How does a binder grip a surface where greasy and charged groups lie side by side? The target here, an (S)-ureidoglycine aminohydrolase cupin domain-containing protein, offers strands and loops that mix aromatic rings, charged side chains and exposed backbone. Covering nonpolar surface is generally rewarding, but every polar group stripped of water needs a new partner.

Target sequence: MTPIVKRLTADTEFSPQTPVAQPLGDVISQTRVAISQVLEDPRVSLGLWECTPGTWRRQVLQAEYSYFISGKGQFTPDEGEPIHFQGGDAVYFAPGTTGVWNIEETVTKHYFIVG

The binder is a nanobody, which starts as: QVQLVESGGGLVQPGGSLRLSCVASGFSISSSPSLSVGWFRQAPGKEREGLSLIYNYGGGATSYSDSVKGRFTISRDNAKNTVYLQMNSLKPEDTAVYYCVAKDIIDENLFVYWGQGTQVTVSS

Structure prediction before any mutation:
């Protein structure tokens, strides 16, 4: 196996916006992604994610590390206390986590998902 | 039911060309804004290697691994629900099983679908 080190750049434009699947209010969050390069391992995904204000239900299927570049809000797990976040914060989501996003200001974050 | 079916593999001499096709069924390759479709390969005794992706965003942006950039070209025909890989200037090192892969991010979850693979052999 040849060792590989890659500089990650966000040189692709974001996807068109897509509404979240399970909105919980009248303001429906829109999401989009940007992915800048081919990765060798198909179980890994990383890139940029954007989400506009709204409240919506999320089920986490894979382990995820996210670093918030900008925006703010909270994630309320179905069991446990809300986690508030803003730019500069990092959050880990374990697989099987369920809960509710409340996005107060448009979020941009780096995500890393291992499936 | 989601399926990806590759075709176009075979035996070719060094310096030759092949065109692989990947036909999708059970979903539209153009319907999800965050979807990408592309090609991976695996040579005997080696790890799987990503080759190219074509995205439903960035004006139909494409990406290539360094190992194939300049020699391989990914394209698509949405009306036929098909993605192509044009492989030129083939080398013995390109011998592998070539897989079509679709990847999507939906509500922050990764979904990956694989084809069965098609064998490409580059040999004298």
């Amino acid at each position: 196996m040849t060792p590989i080190v890659k500089r990650l750049t966000a040189d692709t434009e974001f996807s068109p916006q897509t509404p979240v699947a399970q909105p919980l209010g009248d303001v429906i969050s829109q999401t989009r992604v940007a992915i800048s390069q081919v990765l060798e391992d198909p179980r890994v995904s990383l890139g940029l994610w954007e989400c506009t204000p709204g409240t919506w239900r999320r089920q986490v299927l894979q382990a995820e590390y996210s670093y918030f570049i900008s925006g703010k809000g909270q994630f309320t797990p179905d069991e446990g206390e809300p986690i508030h976040f803003q730019g500069g914060d990092a959050v880990y989501f374990a697989p099987g986590t369920t809960g509710v996003w409340n996005i107060e200001e448009t979020v941009t974050k780096h995500y890393f998902i291992v499936g | 039911q989601v399926q990806l079916v590759e075709s176009g593999g075979g035996l070719v001499q060094p310096g030759g060309s092949l065109r692989l096709s990947c036909v999708a069924s059970g979903f539209s390759i153009s319907s999800s804004p965050s979807l990408s479709v592309g090609w991976f390969r695996q040579a005997p005794g080696k790890e799987r290697e990503g080759l190219s992706l074509i995205y439903n965003y960035g004006g139909g942006a494409t990406s290539y691994s360094d190992s194939v950039k300049g020699r391989f070209t990914i394209s698509r025909d949405n009306a036929k629900n098909t993605v192509y890989l044009q492989m030129n200037s083939l080398k013995p090192e390109d011998t592998a099983v070539y897989y079509c892969v679709a990847k999507d991010i939906i509500d922050e979850n990764l979904f990956v679908y694989w084809g069965q693979g098609t064998q490409v052999t580059v040999s004298s």

Numbering is sequential along each chain and follows no antibody scheme. All structures and binding effects here are computed, not measured, and may be mistaken. Each mutant is made from the best binder so far, called the reference, and its mutations carry forward only if it becomes the new reference.

Might the D107E mutant be expected to bind the target more poorly than the starting design?

Prediction: No; it should bind better, and it becomes the reference. In the binder's CDR3 loop, either acid at 107 hydrogen-bonds to the backbone of target A21 and rests against target W56. Elsewhere, binder F40 and L53 pick up target L39, while some contacts with target F14, I35 and V38 lapse. The unchanged local contacts do not explain the gain.

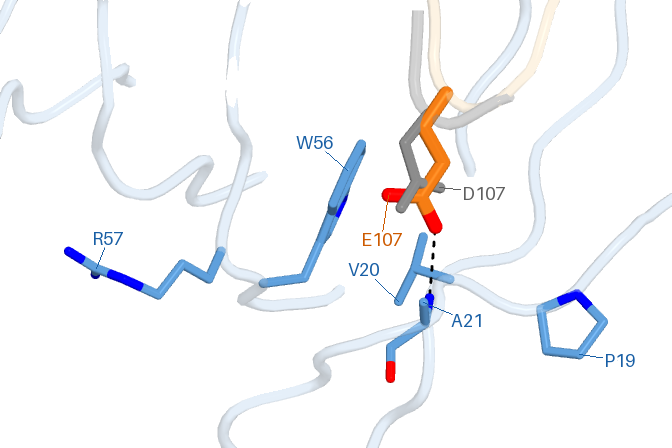
D107E near target A21 and W56, with the old side chain gray, the new one orange and target residues blue. The close-ups each come from a single predicted structure, whose polar contacts are dashed; only those that persist from model to model count as bonds in the text.

How would you characterise the effect of E107F on binding?

Prediction: Unfavourable; binding is expected to suffer greatly. The glutamate meets target A21 and W56, whereas the phenylalanine mutant cannot be placed reliably on the target. A rigid ring may be too bulky here, and it cannot replace a carboxylate's polar interactions.

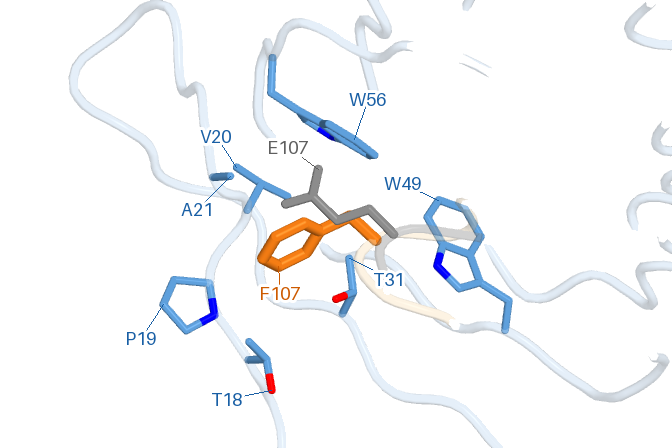
E107F among target V20, A21, W49 and W56.

True or false: does Y57T+K103A+I105P+I106G bind less tightly than the reference?

Prediction: True, it should bind far less tightly. In the reference, CDR2 residue Y57 touches target I35. In CDR3, K103 meets target P42 and the V44 backbone, I105 lies against target S45, and I106 has no lasting partner. The mutant has no dependable bound structure. Smaller side chains and a loop reshaped by proline and glycine could each contribute.

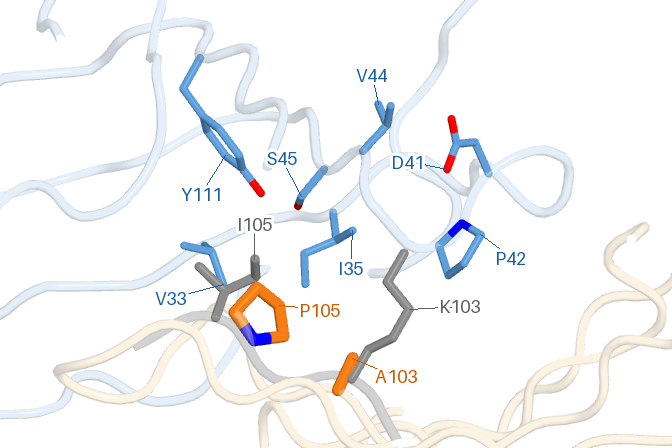
I105P and K103A, laid onto the earlier design's pose, near target P42, V44 and S45.

Which direction does binding move with K103R+E107D?

Prediction: Nowhere; computed binding stays about flat, and the reference stands. Binder R103 hydrogen-bonds to the backbone of target P42 as well as V44, and D107 keeps the glutamate's partners. Binder I105 also gains target V33, and E108 gains target W101. Both mutations preserve charge, which may be why the pair is tolerated.

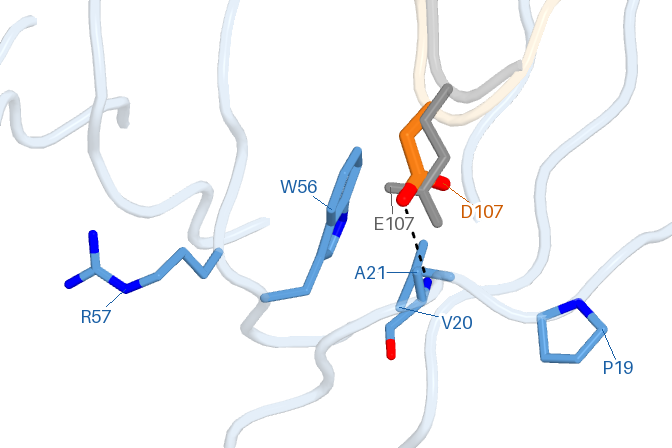
E107D beside target V20, A21 and W56.

Does Y55H+E108F+L110F+F111L bind the target more tightly than the reference?

Prediction: No; modelled binding is far weaker. In the reference, Y55 touches target Q37, and E108 lies against target W49 while forming salt bridges with target R58 and K109. Binder L110 covers target R43 to S45, and F111 covers target L61. No credible complex emerges for the mutant, so the blame cannot be divided.

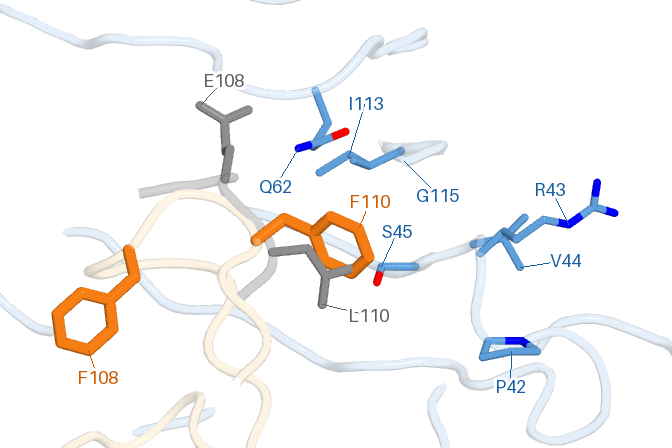
L110F and E108F, with target R43, S45, Q62 and I113.

Might E108Y+N109Y be expected to bind more poorly?

Prediction: Yes, much poorer binding is expected. Besides removing the charge at binder 108, this replaces N109, which hydrogen-bonds to the backbone of target Q59 and L61. The mutant finds no convincing position, perhaps because adjacent tyrosines crowd a closely fitted stretch of CDR3.

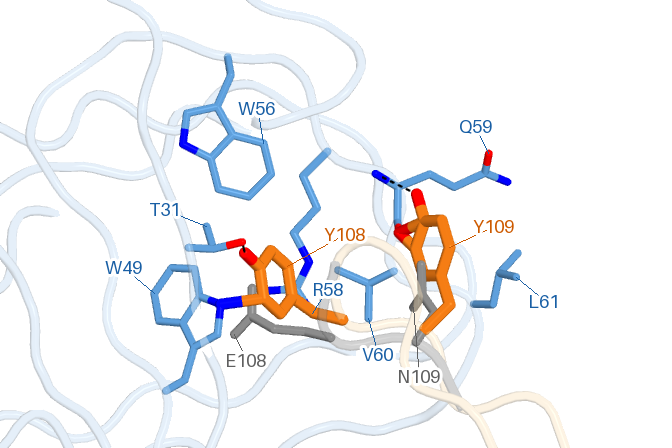
E108Y+N109Y near target W49, R58, Q59 and L61.

What is the effect of Y57F+I105N+E107G+E108D on binding?

Prediction: Unfavourable; binding should suffer badly. The original side chains meet target I35, S45, W56 and R58, respectively, and the mutant's placement is too uncertain to show what survives. Glycine may loosen CDR3, and the shorter acid at 108 may fit less well, but neither is tested alone.

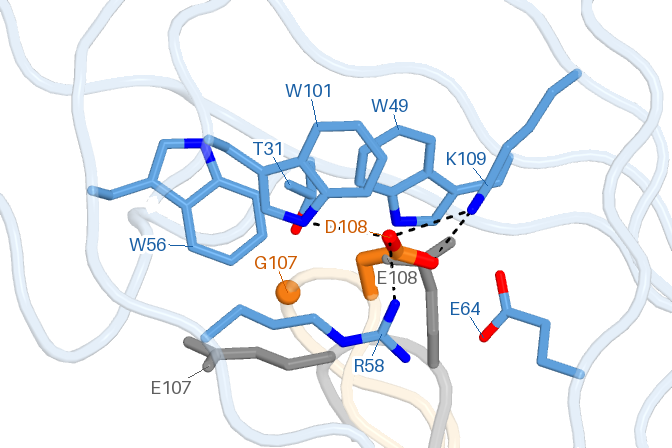
E108D and E107G near target W49, W56, R58 and K109.

True or false: is K103V+E108L+L110Q+F111A a weaker binder than the reference?

Prediction: True, it is predicted to be far weaker. No trustworthy arrangement is found. Valine lacks the amine that binder K103 can offer the target V44 backbone, leucine cannot form the salt bridges of E108, and the other mutations strip nonpolar cover from around target V44 and L61. Any of these could matter.

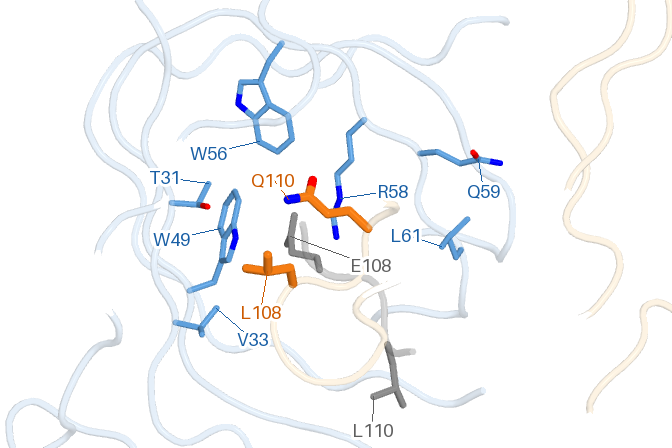
E108L and L110Q, with target W49, R58, Q59 and L61.

Which way does binding move with P33H+E108M?

Prediction: Upward in the model, and this mutant becomes the reference. In CDR1, H33 touches target P16 just as proline does. Binder M108 gives up the salt bridges but lies against target W49, R58, K109, Y111 and I113, with its backbone hydrogen-bonded to R58. It also removes a negative charge from beside target E64. A flexible, neutral chain plausibly suits this pocket better, although H33 may share the credit.

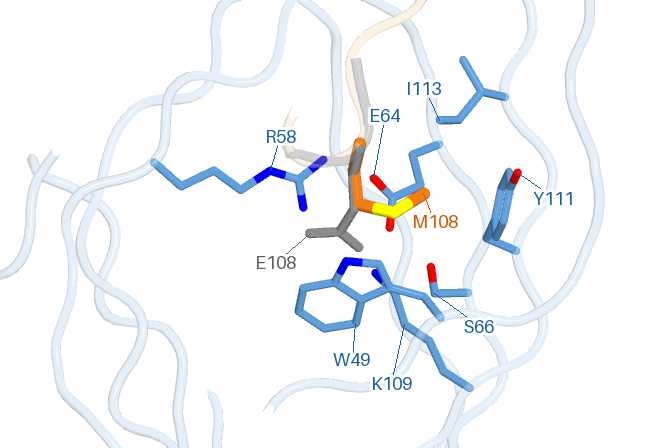
E108M among target W49, R58, E64, K109, Y111 and I113.

Does the N109D mutant hold the target more tightly than the reference?

Prediction: No; binding should be much weaker. Binder D109 gains a salt bridge with target R58 and keeps the hydrogen bond to the target L61 backbone, but loses the one to Q59. Asparagine's side chain can donate a hydrogen bond and aspartate's cannot. That loss, with the cost of burying a charge, probably outweighs the new attraction.

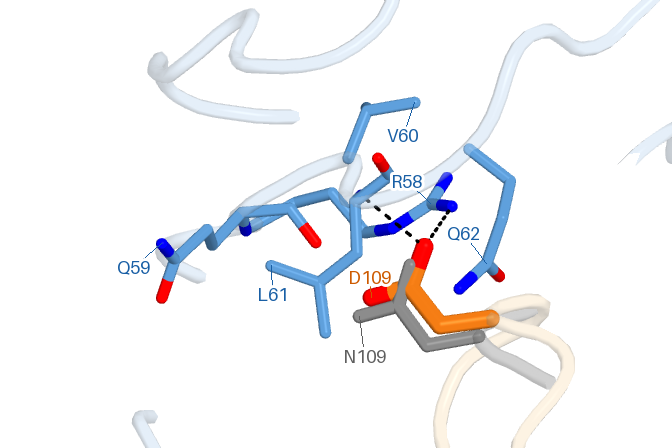
N109D beside target R58, Q59 and L61.

Might I105R+F111L be expected to weaken binding?

Prediction: Yes, a large loss is expected. Where binder I105 simply rests on target S45, arginine hydrogen-bonds to it and reaches target Y111. However, binder L111 loses the phenylalanine's hold on target L61, and M108 slips from target K109. Either the missing ring or an intrusive arginine could be responsible.

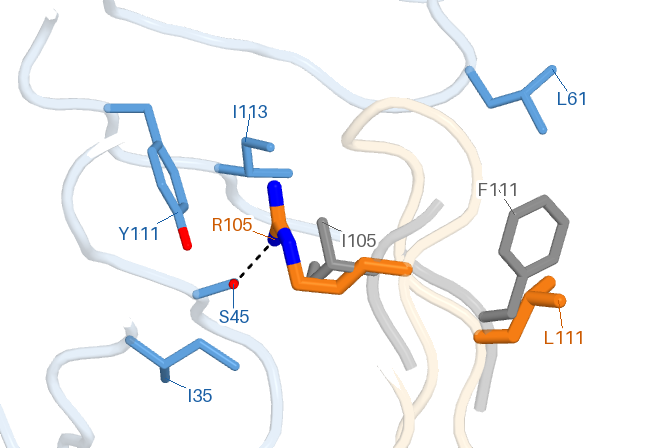
I105R+F111L near target S45, L61 and Y111.

How would you describe the effect of H33S+Y55R+E107D+V112I?

Prediction: Favourable; computed binding improves, and all four mutations pass into the new reference. Binder S33 still touches target P16, while D107 keeps the bond to target A21 and nestles against V20 and W56. Binder R55 and I112 only graze the target, where their predecessors lean on target Q37 and P42. Meanwhile, binder S36 gains a hydrogen bond to Q37, and Y57 settles onto target F14 and S15. The benefit may come from this resettling, but no single mutation can claim it.

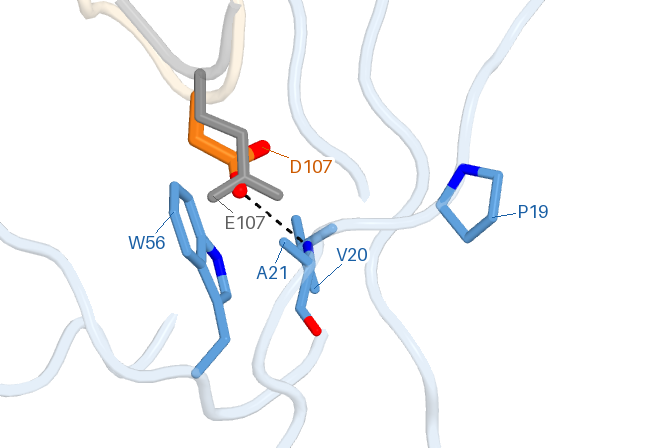
E107D with target P19, V20, A21 and W56.

True or false: does S34V+S36G+Y57F+F111L bind less tightly than the reference?

Prediction: True, it should bind much less tightly. In CDR1, position 34 loses its faint contact with target V33 and I35, and G36 loses the hydrogen bond to target Q37. Binder F57 stays on target F14 and S15 but has no hydroxyl for the I35 backbone, and L111 again lets go of target L61. These losses arrive together, so their costs cannot be separated here.

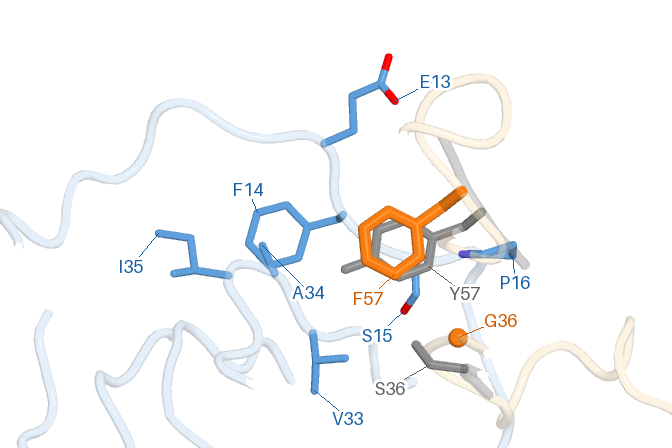
Y57F and S36G near target F14, S15, P16 and I35.

In which direction does S34I+M108I+N109V+L110N move binding?

Prediction: Steeply downward, by the calculation. In the reference, binder residues 108 to 110 fill the pocket at target W49 and hydrogen-bond along target R58 to Q62, while S34 makes little contact. The mutant has no well-defined binding mode. Branching close to the backbone at 108 and 109, or polarity at 110, may spoil the fit.

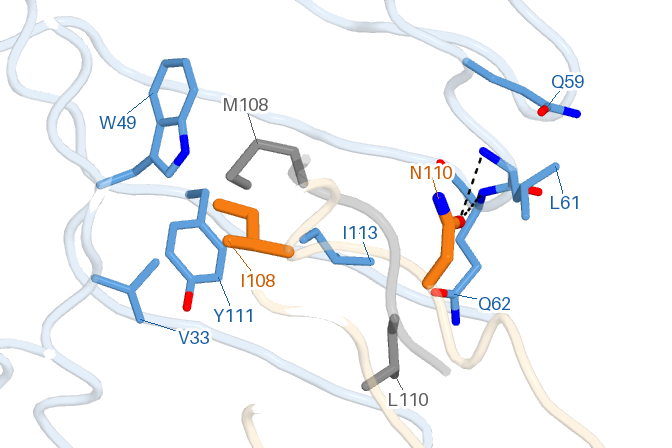
M108I and L110N near target W49, L61, Q62 and Y111.

Does S33P+Y57F bind the target more tightly than the reference?

Prediction: No, predicted binding is essentially unchanged, and the reference is kept. Binder P33 retains target P16, and F57 lies along target E13 to P16 without the hydrogen bond to I35. The tyrosine hydroxyl therefore seems dispensable, which suggests that the earlier loss with S34V+S36G+Y57F+F111L owes more to the other mutations.

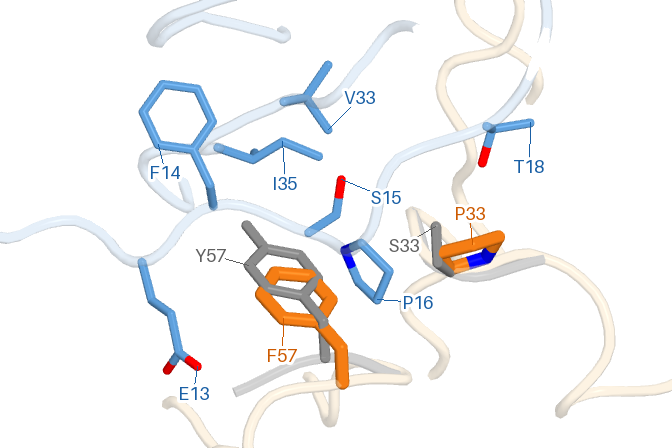
Y57F and S33P beside target E13, F14, S15 and P16.

Might M108D+I112V be expected to bind more poorly?

Prediction: Yes, far poorer binding is expected. Binder D108 forms salt bridges with target R58 and K109, but sits near the like charge of target E64 and abandons target Y111 and I113. Binder 112 goes from marginal contact to nothing steady. Since earlier references carry V112, the acid is the likelier cause.

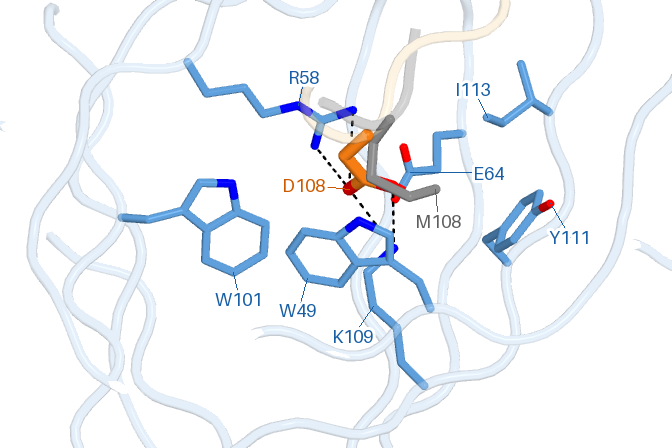
M108D among target W49, R58, E64 and K109.

How would you characterise the effect of Y57P+K103E?

Prediction: Unfavourable; modelled binding suffers severely. The mutant cannot be positioned with confidence. Proline removes the ring lying along target E13 to S15, and glutamate cannot donate hydrogen bonds to the backbone of target P42 and V44 as lysine does. Both are plausible causes.

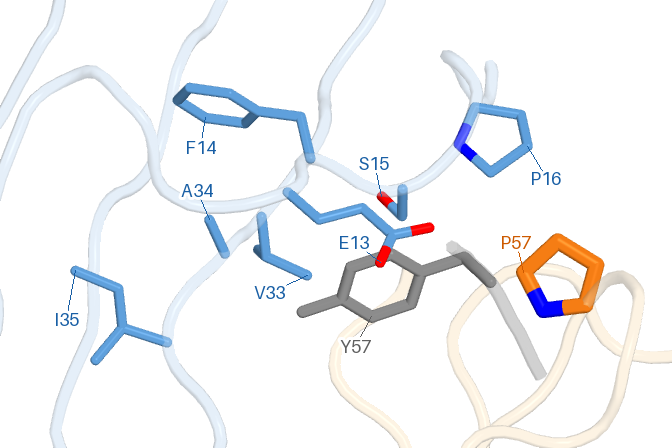
Y57P near target E13, F14, S15 and I35.

True or false: does Y57W+D107L hold the target less tightly than the reference?

Prediction: True, its hold should be far weaker. Binder W57 leaves target E13 to S15 for I35 and Q37. Binder L107 touches target V20 and A21 but loses W56 and the hydrogen bond to A21. This agrees with E107F in suggesting that a greasy residue suits 107 poorly, though the displaced tryptophan may also hurt.

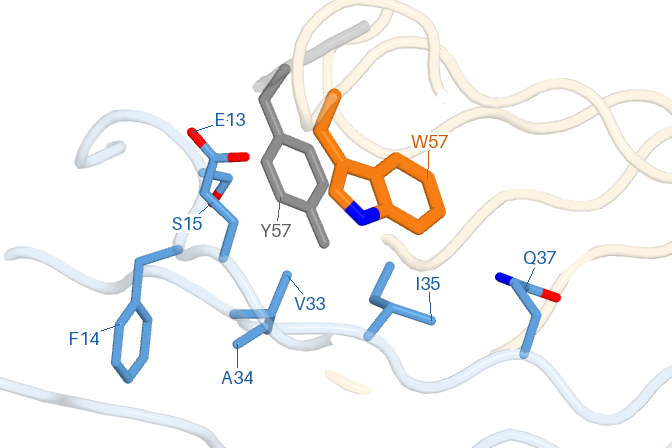
Y57W with target F14, S15, I35 and Q37.

Which direction does binding take with L53I+G58Y+N109T+L110T?

Prediction: Downward, by a large computed margin. Binder I53 keeps target Q37 and L39. Unlike glycine, which just brushes target E13, Y58 rests on it and bonds to the I35 backbone, but binder Y57 loses that bond and its contact with target F14. Binder T109 loses the hydrogen bond to target L61, and T110 trades packing against target R43 and S45 for a hydrogen bond to S45. The new contacts apparently fail to repay the old.

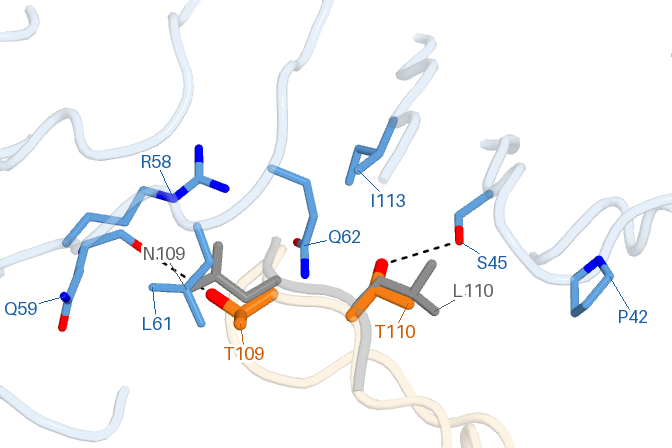
L110T and N109T near target S45, Q59, L61 and Q62.

The best design overall is the reference produced by H33S+Y55R+E107D+V112I. It differs from the start by P33S+Y55R+E108M+V112I, with 107 back at aspartate. It is predicted to bind far better than the start, although confidence in its modelled interface is only moderate.

Final sequence: QVQLVESGGGLVQPGGSLRLSCVASGFSISSSSSLSVGWFRQAPGKEREGLSLIRNYGGGATSYSDSVKGRFTISRDNAKNTVYLQMNSLKPEDTAVYYCVAKDIIDMNLFIYWGQGTQVTVSS

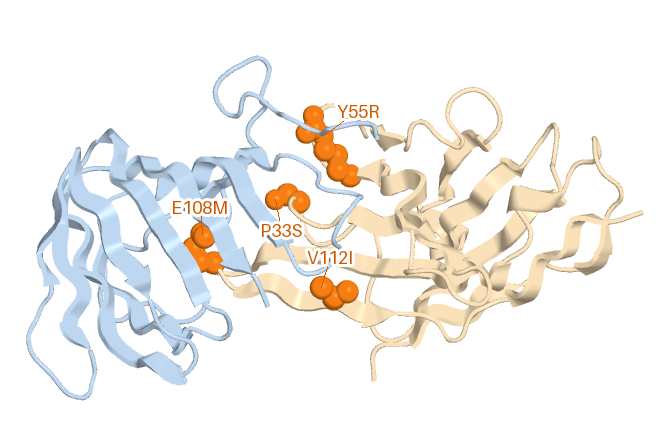
The final complex, with the target pale blue, the binder pale orange and side chains that differ from the start as orange spheres.

The predictions favour an interface carried mainly by CDR3. At binder 108 they favour methionine, flexible and uncharged, reaching target W49, Y111 and I113 without placing an acid beside target E64. Greasiness alone may not suffice, since mutants with leucine, isoleucine or an aromatic ring there fare badly, always alongside other mutations. At 107 they favour aspartate or glutamate, and at 109 asparagine, paired with the backbone of target Q59 and L61.

With less certainty, because the evidence comes from combined mutations, they favour lysine or arginine at binder 103, isoleucine at 105, leucine at 110 and phenylalanine at 111. Outside CDR3, tyrosine or phenylalanine at 57 suits the target loop around F14, while 33 accepts several residues. The predictions argue against a bulky nonpolar group at 107, an acid at 109, and giving up snug packing or hydrogen bonds to the target's backbone for the sake of a salt bridge.